# Varying a minibinder against the phosphocarrier protein HPr

The target was the phosphocarrier protein HPr from Sporomusaceae.

Target sequence: MQRIQLTINNPAGLHARPAAALVQLAAKFKSRVTISARDKTADAKSILSVMGLGLKQGDSFVLAADGPDEDECLQALNELVAQGFNN

Starting binder sequence: SFDEQIYEVLRILRRVEREAGPEAARRFKELSDIAILEIQSGQTAPSREYRRKLRELRRRAKSKAERRILRELIREHRRLARAFRREEAEARAQ

The two are predicted to dock like this:
Amino acid sequence: MQRIQLTINNPAGLHARPAAALVQLAAKFKSRVTISARDKTADAKSILSVMGLGLKQGDSFVLAADGPDEDECLQALNELVAQGFNN
Amino acid sequence: SFDEQIYEVLRILRRVEREAGPEAARRFKELSDIAILEIQSGQTAPSREYRRKLRELRRRAKSKAERRILRELIREHRRLARAFRREEAEARAQ
């Protein structure tokens, strides 16, 4: 299991389009992937769970990946978040 | 907006959890995750995966409340698709 802490940079937060991008990328990996913020944890492969976190600009969250491709998974997701979901 | 309609789906899921339990809510959420991602990918009709999962939900829904809420959820999925298309059209008009 690997974990990284990230921050939402998008002015509008983790709304439907960024959430979909994150979920679709996470779905390409075999690892189990979760997003945790405050006291909530969401399956990063479920767009409804991710959006249910209500993450806004400036919010910190933890991505966790557990599986055979966990390092590659977190590296890809880190890049996506760091570049503002490239939209 | 499309985002507001997704939050309406979340409200429906909380209601099915209350009235039919967490397992029913999980199944409804799985169907809705499929719907939302397919709509955002540009699909205009329900996929085979969506239809297969819906048939499973219908088969397992034994109570009137669960069947009623499932019908509401399907209608909300259609509203999601319309909201997405409206926002796409508006973005192109600018």

All the structures and binding outcomes here were computed, and none was measured.

## 1. K29Q

Lys29, in the binder's second helix, hydrogen-bonded to the target's Ser46 and Ser49 and lay against its Leu48. With K29Q installed, the design was predicted to be a better binder, and it became the current lead. Glutamine kept the same partners, while the binder's Leu37 lost target Val23 and its Glu88 lost a salt bridge to target Arg17. The contacts do not explain the gain, though a long neutral side chain may be easier to bury beside Leu48 than a charged one.

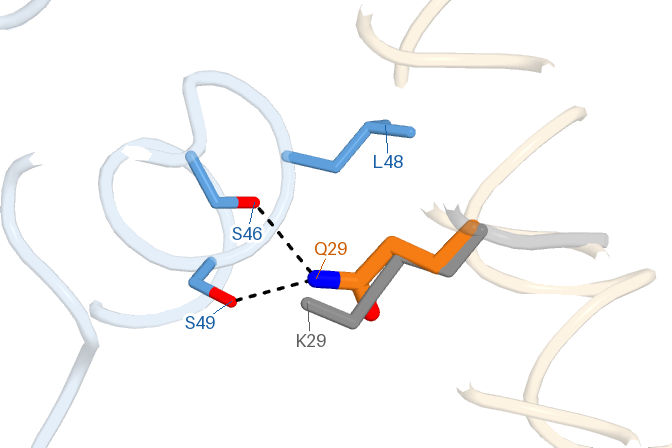
K29Q beside the target's Ser46, Leu48 and Ser49, with the old side chain gray, the new one orange and target residues blue. Each close-up shows one of several predicted models, with close polar atoms joined by dashes; some don't hold up in repeat predictions, and the text doesn't count them.

## 2. I6V

Ile6, in the binder's first helix, rested on the target's Met51. The I6V change seemed to hurt predicted binding and was dropped. Valine still reached Met51, so no lost partner accounts for the decline; being a carbon smaller, it may have fitted less snugly in this background.

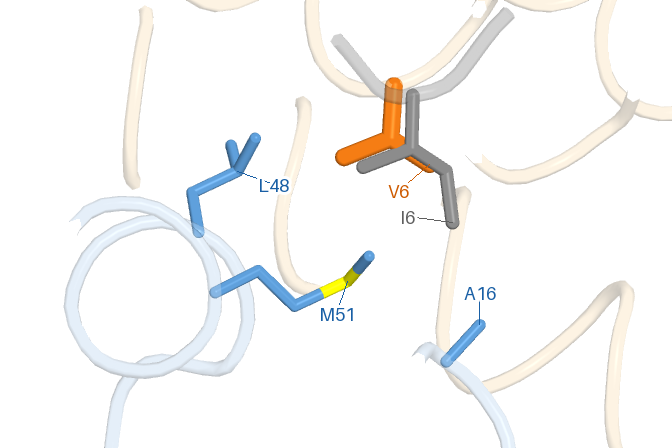
I6V with the target's Ala16, Leu48 and Met51.

## 3. L13V/D33E/I36V

The binder's Leu13 only grazed target Leu48, whereas its Ile36 sat against both Ile47 and Leu48. Binder Asp33 nestled against those two residues and Ser46, hydrogen-bonding to Ser46 and to the backbone of Ile47 and Leu48. Swapping in L13V/D33E/I36V gave a much weaker predicted binder, which was discarded. Glu33 kept the aspartate's contacts, but Val13, Val36 and the unchanged Val9 all lacked contact with Leu48. Uncovering that leucine was a plausible cost, though no single change can be blamed.

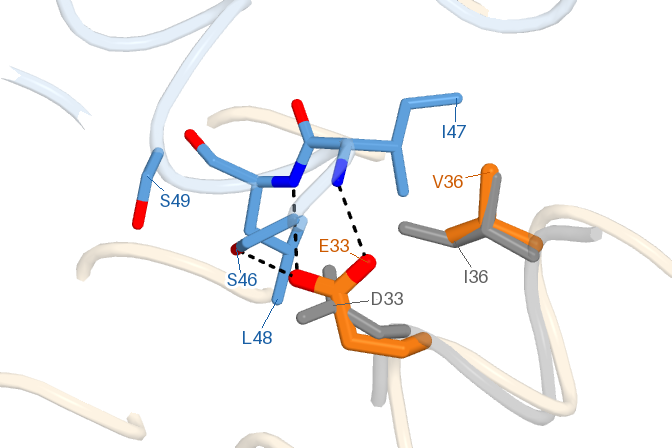
D33E and I36V around the target's Ser46, Ile47, Leu48 and Ser49.

## 4. L10N

Leu10, on the binder's first helix, leaned on target Leu48. Predicted binding with L10N worsened sharply, and the current lead stood. Asparagine still touched Leu48, but a polar amide is probably a poor partner for that hydrocarbon. Contacts shifted around it: binder Phe2 reached Met51 and Leu13 reached Leu48, while Tyr7 left Met51, Gln29 left Leu48, and Asp3 lost its hydrogen bond to the target's Ala16 backbone.

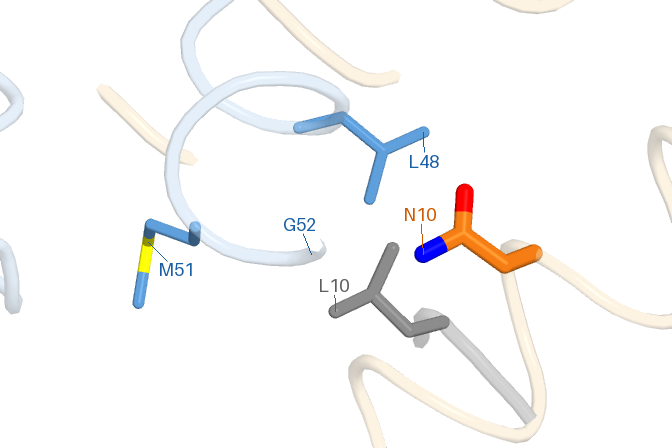
L10N near the target's Leu48, Met51 and Gly52.

## 5. V9P/Q29M/D33E

The binder's Val9, Gln29 and Asp33 all touched target Leu48, and the latter two hydrogen-bonded around Ser46. In the V9P/Q29M/D33E variant, the predicted interaction was greatly weakened, and the changes were dropped. No reliable bound arrangement emerged. Proline lacks the amide hydrogen that a helix needs, making it a natural suspect, but it was not tested alone.

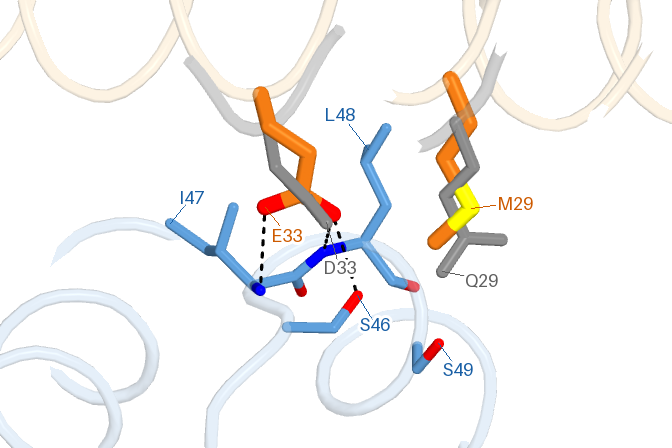
D33E and Q29M with the target's Ser46, Ile47, Leu48 and Ser49.

## 6. D3A/I36N/Q40F

The binder's Asp3 and Gln40 each hydrogen-bonded to the backbone of target Ala16, while Ile36 covered Ile47 and Leu48. With D3A/I36N/Q40F installed, the design was expected to be a far poorer binder and was set aside. Its placement was too uncertain to read contacts from. Removing the polar groups facing Ala16 and putting an amide against a hydrophobic patch could each have contributed.

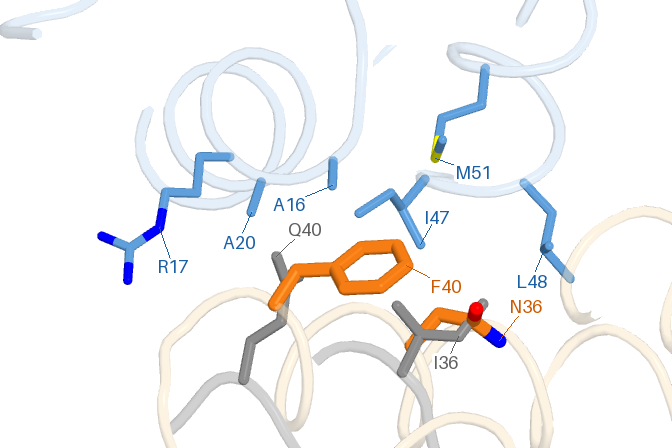
Q40F and I36N near the target's Ala16, Arg17, Ile47 and Leu48.

## 7. Y7H/I36E/Q40R

The binder's Tyr7 lay on target Met51, Ile36 on Ile47 and Leu48, and Gln40 bonded to the Ala16 backbone. The Y7H/I36E/Q40R changes seemed to hurt predicted binding badly and were not kept. His7 hardly reached Met51, Glu36 retained only Ile47, and Arg40 merely brushed Gln24 and Ile47. Binder Asp33 also lost its bond to the Ile47 backbone. Together, these polar and charged groups probably suited the largely hydrophobic surface poorly.

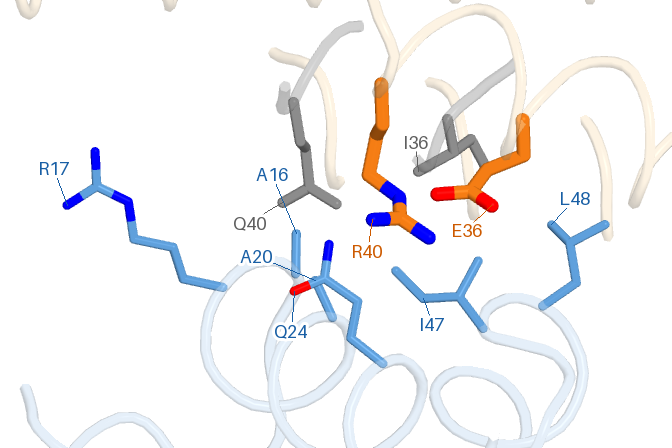
Q40R and I36E with the target's Ala16, Gln24, Ile47 and Leu48.

## 8. L10V/Q29M/I36L

The binder's Leu10, Gln29 and Ile36 surrounded target Leu48, with Gln29 also bonding to Ser46 and Ser49. Swapping in L10V/Q29M/I36L left a much weaker predicted binder, so the current lead stayed. The complex could not be modelled with confidence. All the replacements were hydrophobic, which suggests that shape mattered here too, though the responsible change is unknown.

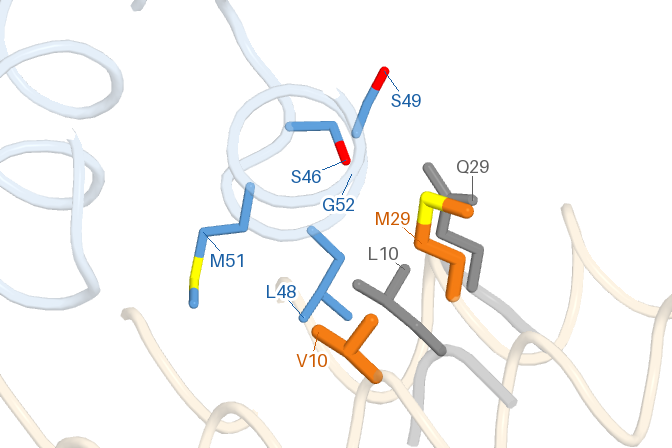
Q29M and L10V near the target's Ser46, Leu48, Ser49 and Met51.

## 9. Y7L

Tyr7, in the binder's first helix, set its ring against target Met51. Computed binding with Y7L worsened, and tyrosine was retained. Leucine made no lasting contact with the target. Methionine often settles well against an aromatic face, and the shorter leucine probably lacked both that surface and the reach.

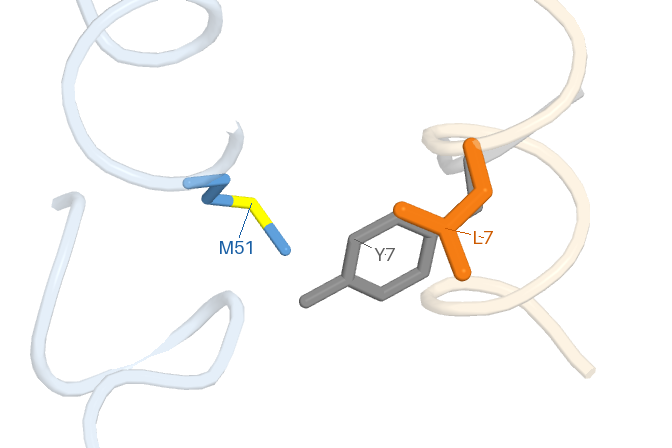
Y7L beside the target's Met51.

## 10. I6M

The binder's Ile6 touched target Met51. In the I6M variant, the modelled interaction was severely weakened, and the change was rejected. Methionine reached further, adding Ala16 and Ile47, and other first-helix residues gained contacts too. On the second helix, however, Asp33 came off target Leu48, and Leu37 came off Ala20 and Ile47. The longer side chain may have wedged that helix away from its seat.

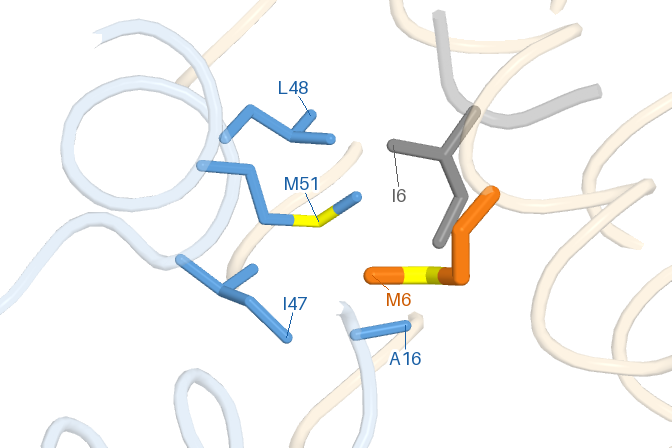
I6M among the target's Ala16, Ile47, Leu48 and Met51.

## 11. I6V/A45R/A81V

Binder Ile6 contacted target Met51, while Ala45, in a binder loop, and Ala81, in the fourth helix, had no stable target contact. With I6V/A45R/A81V installed, the design was predicted to be a superior binder and became the current lead. Val6 stayed on Met51, and neither Arg45 nor Val81 engaged the target. Binder Asp3 gained His15 and Leu37 regained Val23, although Gln40 lost its bond to Ala16. Since I6V alone had hurt, one or both of the other changes presumably helped, perhaps through the binder's own fold.

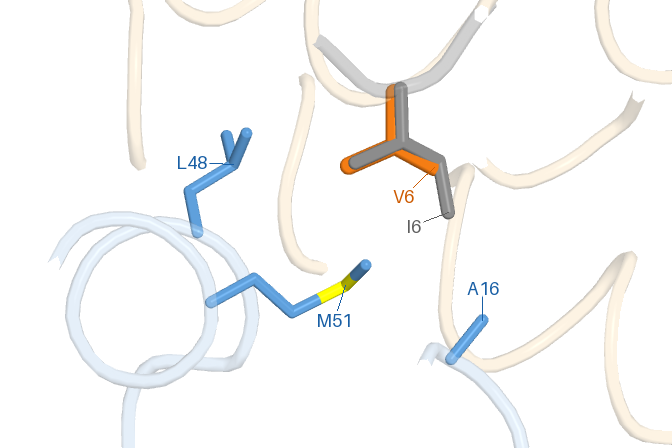
I6V next to the target's Ala16, Leu48 and Met51.

## 12. V6F/R14H/D33S

Binder Val6 touched target Met51, Arg14 sat near the target's similarly charged Lys40, and Asp33 bonded to Ser46 and the Ile47 and Leu48 backbone. The V6F/R14H/D33S changes seemed very damaging to predicted binding and were discarded. No trustworthy complex was obtained. Any relief of charge repulsion may have been outweighed by crowding at position 6 or loss of the carboxylate at 33.

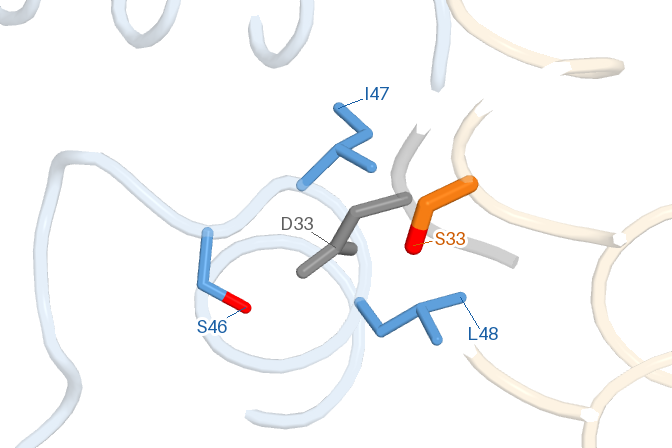
D33S by the target's Ser46, Ile47 and Leu48.

## 13. E76Q

Glu76, in the binder's fourth helix, had no persistent contact with the target. Swapping in E76Q gave predicted binding much like that of the current lead, which stayed in place. Glutamine did not engage the target either, so the charge here probably mattered little.

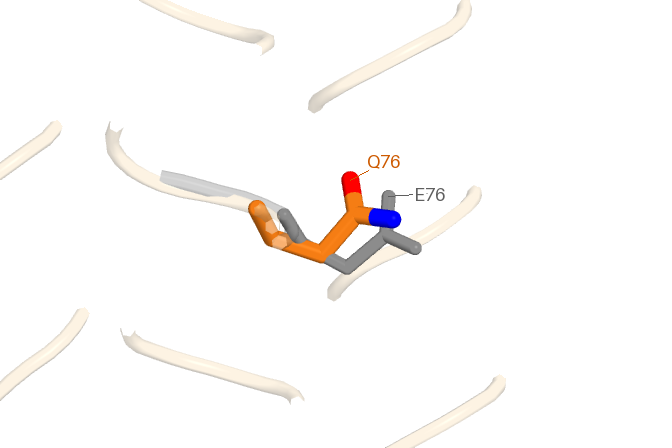
E76Q, with no target residue near enough to be drawn.

## 14. V6I/D33E/R67K

Binder Val6 met target Met51, Asp33 held its hydrogen bonds from Ser46 to Leu48, and Arg67, in the fourth helix, made no steady contact. Predicted binding with V6I/D33E/R67K fell steeply, and the variant was dropped. Ile6 kept Met51, Lys67 stayed unengaged, and Glu33 kept the bonds and added contact with Ile47, while binder Leu37 lost Val23. Those contacts hardly explain so large a fall. Glutamate's extra length may strain the fit, as every variant carrying it fared badly, but it never appeared alone.

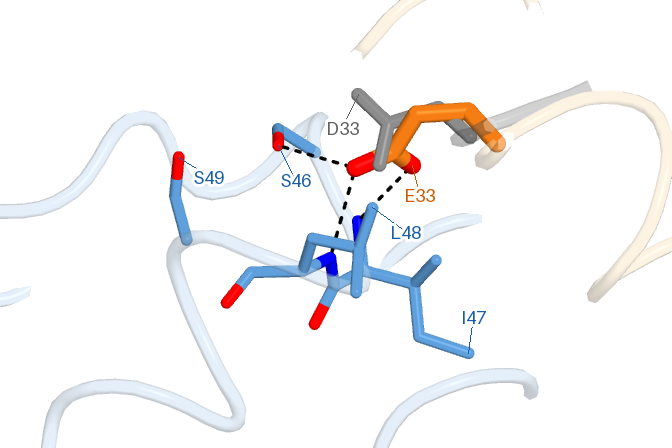
D33E against the target's Ser46, Ile47, Leu48 and Ser49.

## 15. Q29N

Binder Gln29 bonded to target Ser46 and Ser49 and touched Leu48. In the Q29N variant, the computed interaction was weakened, so glutamine stayed. Asparagine kept Ser46 and Leu48 but no longer reached Ser49, and binder Asp33 slipped off Leu48. With the same amide on a shorter stalk, it probably filled this edge of the site less well.

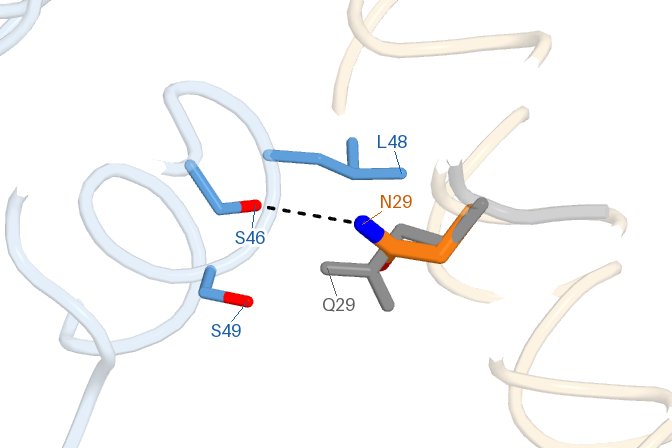
Q29N with the target's Ser46, Leu48 and Ser49.

## 16. R26L/Q29G/D33T

On the binder's second helix, Arg26 had no settled target contact, while Gln29 and Asp33 gripped the target from Ser46 to Ser49. With R26L/Q29G/D33T installed, the design was predicted to be a far inferior binder and was not kept. It docked differently: Leu26 met target Lys45 and Ser46, Gly29 scarcely reached Ile47, and Thr33 moved to Ala20, Val23 and Gln24. Binder Phe2 and Asp3 let go of Ala16. The lost side chains at 29 and 33 may have been holding the helix in register.

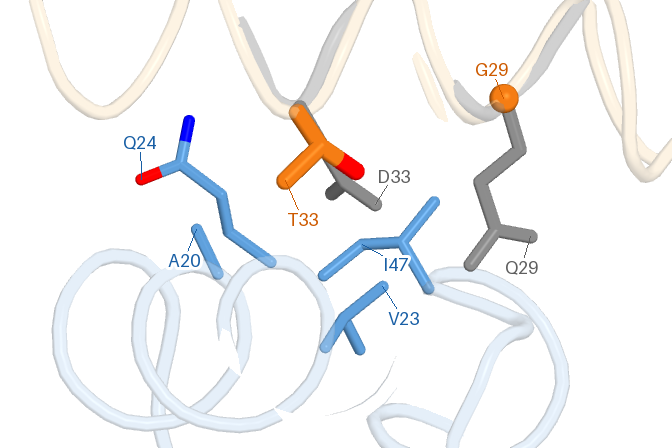
D33T and Q29G, with the old binder laid onto the new pose, near the target's Ala20, Val23, Gln24 and Ile47.

## 17. L10D

Binder Leu10 still rested on target Leu48. The L10D change seemed to hurt predicted binding and was dropped. Aspartate only skimmed Leu48, binder Asp33 exchanged its side-on contact with Leu48 for Ile47, and Tyr7 lost a hydrogen bond to the Met51 backbone. As with asparagine, a short polar group was probably a poor cover for the target's leucine.

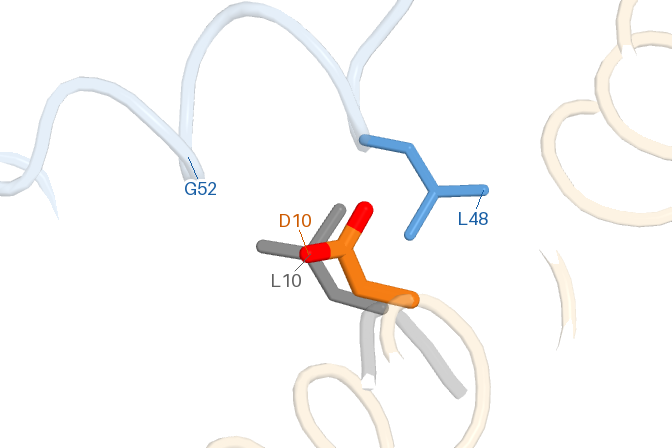
L10D near the target's Leu48 and Gly52.

## 18. L10I/Q40L/E87D

Binder Leu10 touched target Leu48, Gln40 now simply lay against Ala16, and Glu87, in the fourth helix, had no regular contact. Swapping in L10I/Q40L/E87D produced a stronger predicted binder, which became the current lead. Ile10 spanned Leu48 and Met51, while Leu40 covered Ala16 and Arg17 and hydrogen-bonded to Arg17 through its own backbone. Asp87 stayed unengaged, and binder Asp3 and Leu37 lost His15 and Val23, respectively. Broader hydrophobic coverage is a plausible reason, though the credit cannot be divided.

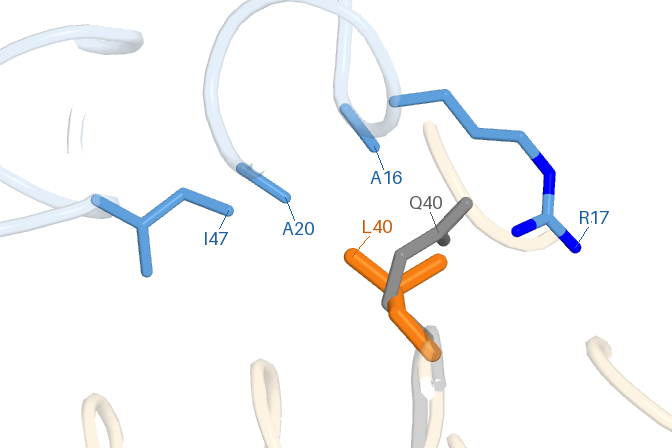
Q40L with the target's Ala16, Arg17, Ala20 and Ile47.

## 19. Q29M

Binder Gln29 still bonded to target Ser46 and Ser49 beside Leu48. Predicted binding with Q29M held about level, and the current lead was retained. Methionine gave up the hydrogen bonds but stayed against Leu48. Those bonds therefore seemed replaceable by a long neutral side chain, and Q29M by itself probably did not explain the losses in variants 5 and 8.

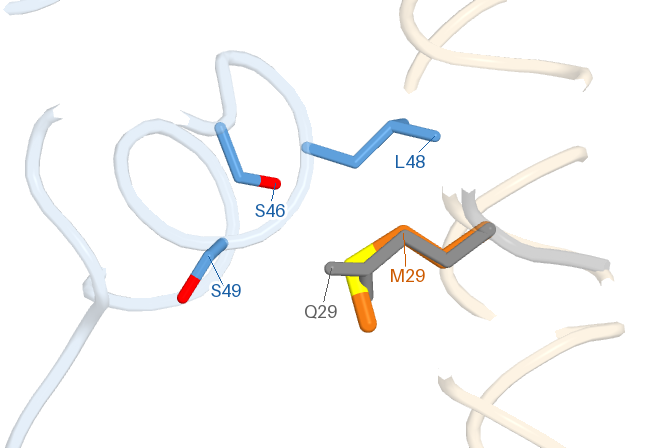
Q29M beside the target's Ser46, Leu48 and Ser49.

## The best design and what HPr asks of a binder

The best design was variant 18, carrying I6V/L10I/Q29 in place of the original Ile6, Leu10 and Lys29, along with Q40L/A45R/A81V/E87D. It had a confidently modelled interface and was predicted to bind far better than the starting design.

Final binder sequence: SFDEQVYEVIRILRRVEREAGPEAARRFQELSDIAILEILSGQTRPSREYRRKLRELRRRAKSKAERRILRELIREHRRLVRAFRRDEAEARAQ

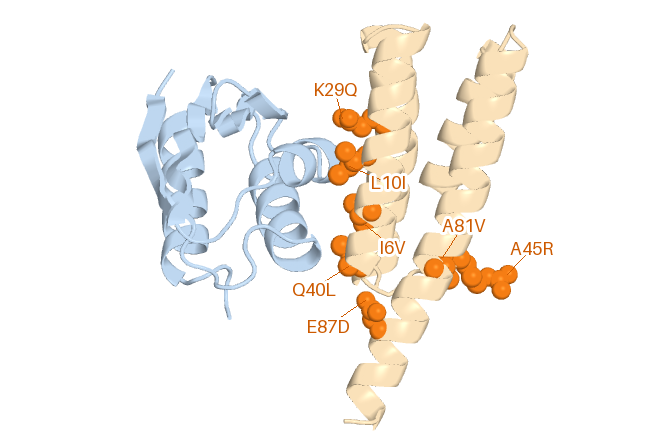
The final complex, with the target pale blue, the binder pale orange and side chains that differ from the start as orange spheres.

The predictions favor a close hydrophobic fit over the target's Ile47, Leu48 and Met51. In the binder, that meant Val9, isoleucine or leucine at 10, Ile36 and Leu37, with Tyr7 and a compact branched residue at 6 against Met51. At the target's Ala16 and Arg17, the best design used Phe2, a hydrogen bond from Asp3, and Leu40.

They also favor keeping binder Asp33 against target Ser46 and the backbone of Ile47 and Leu48, although its replacements were only tested alongside other changes. Position 29 preferred a long neutral side chain, glutamine or methionine.

The predictions argue against short polar residues at 10, leucine at 7, a long side chain at 6 and a short one at 29, and, less certainly, against polar residues at 36 or proline in the first helix. Extra contacts alone were no guide, especially when they came at the expense of the second helix's seat on the target.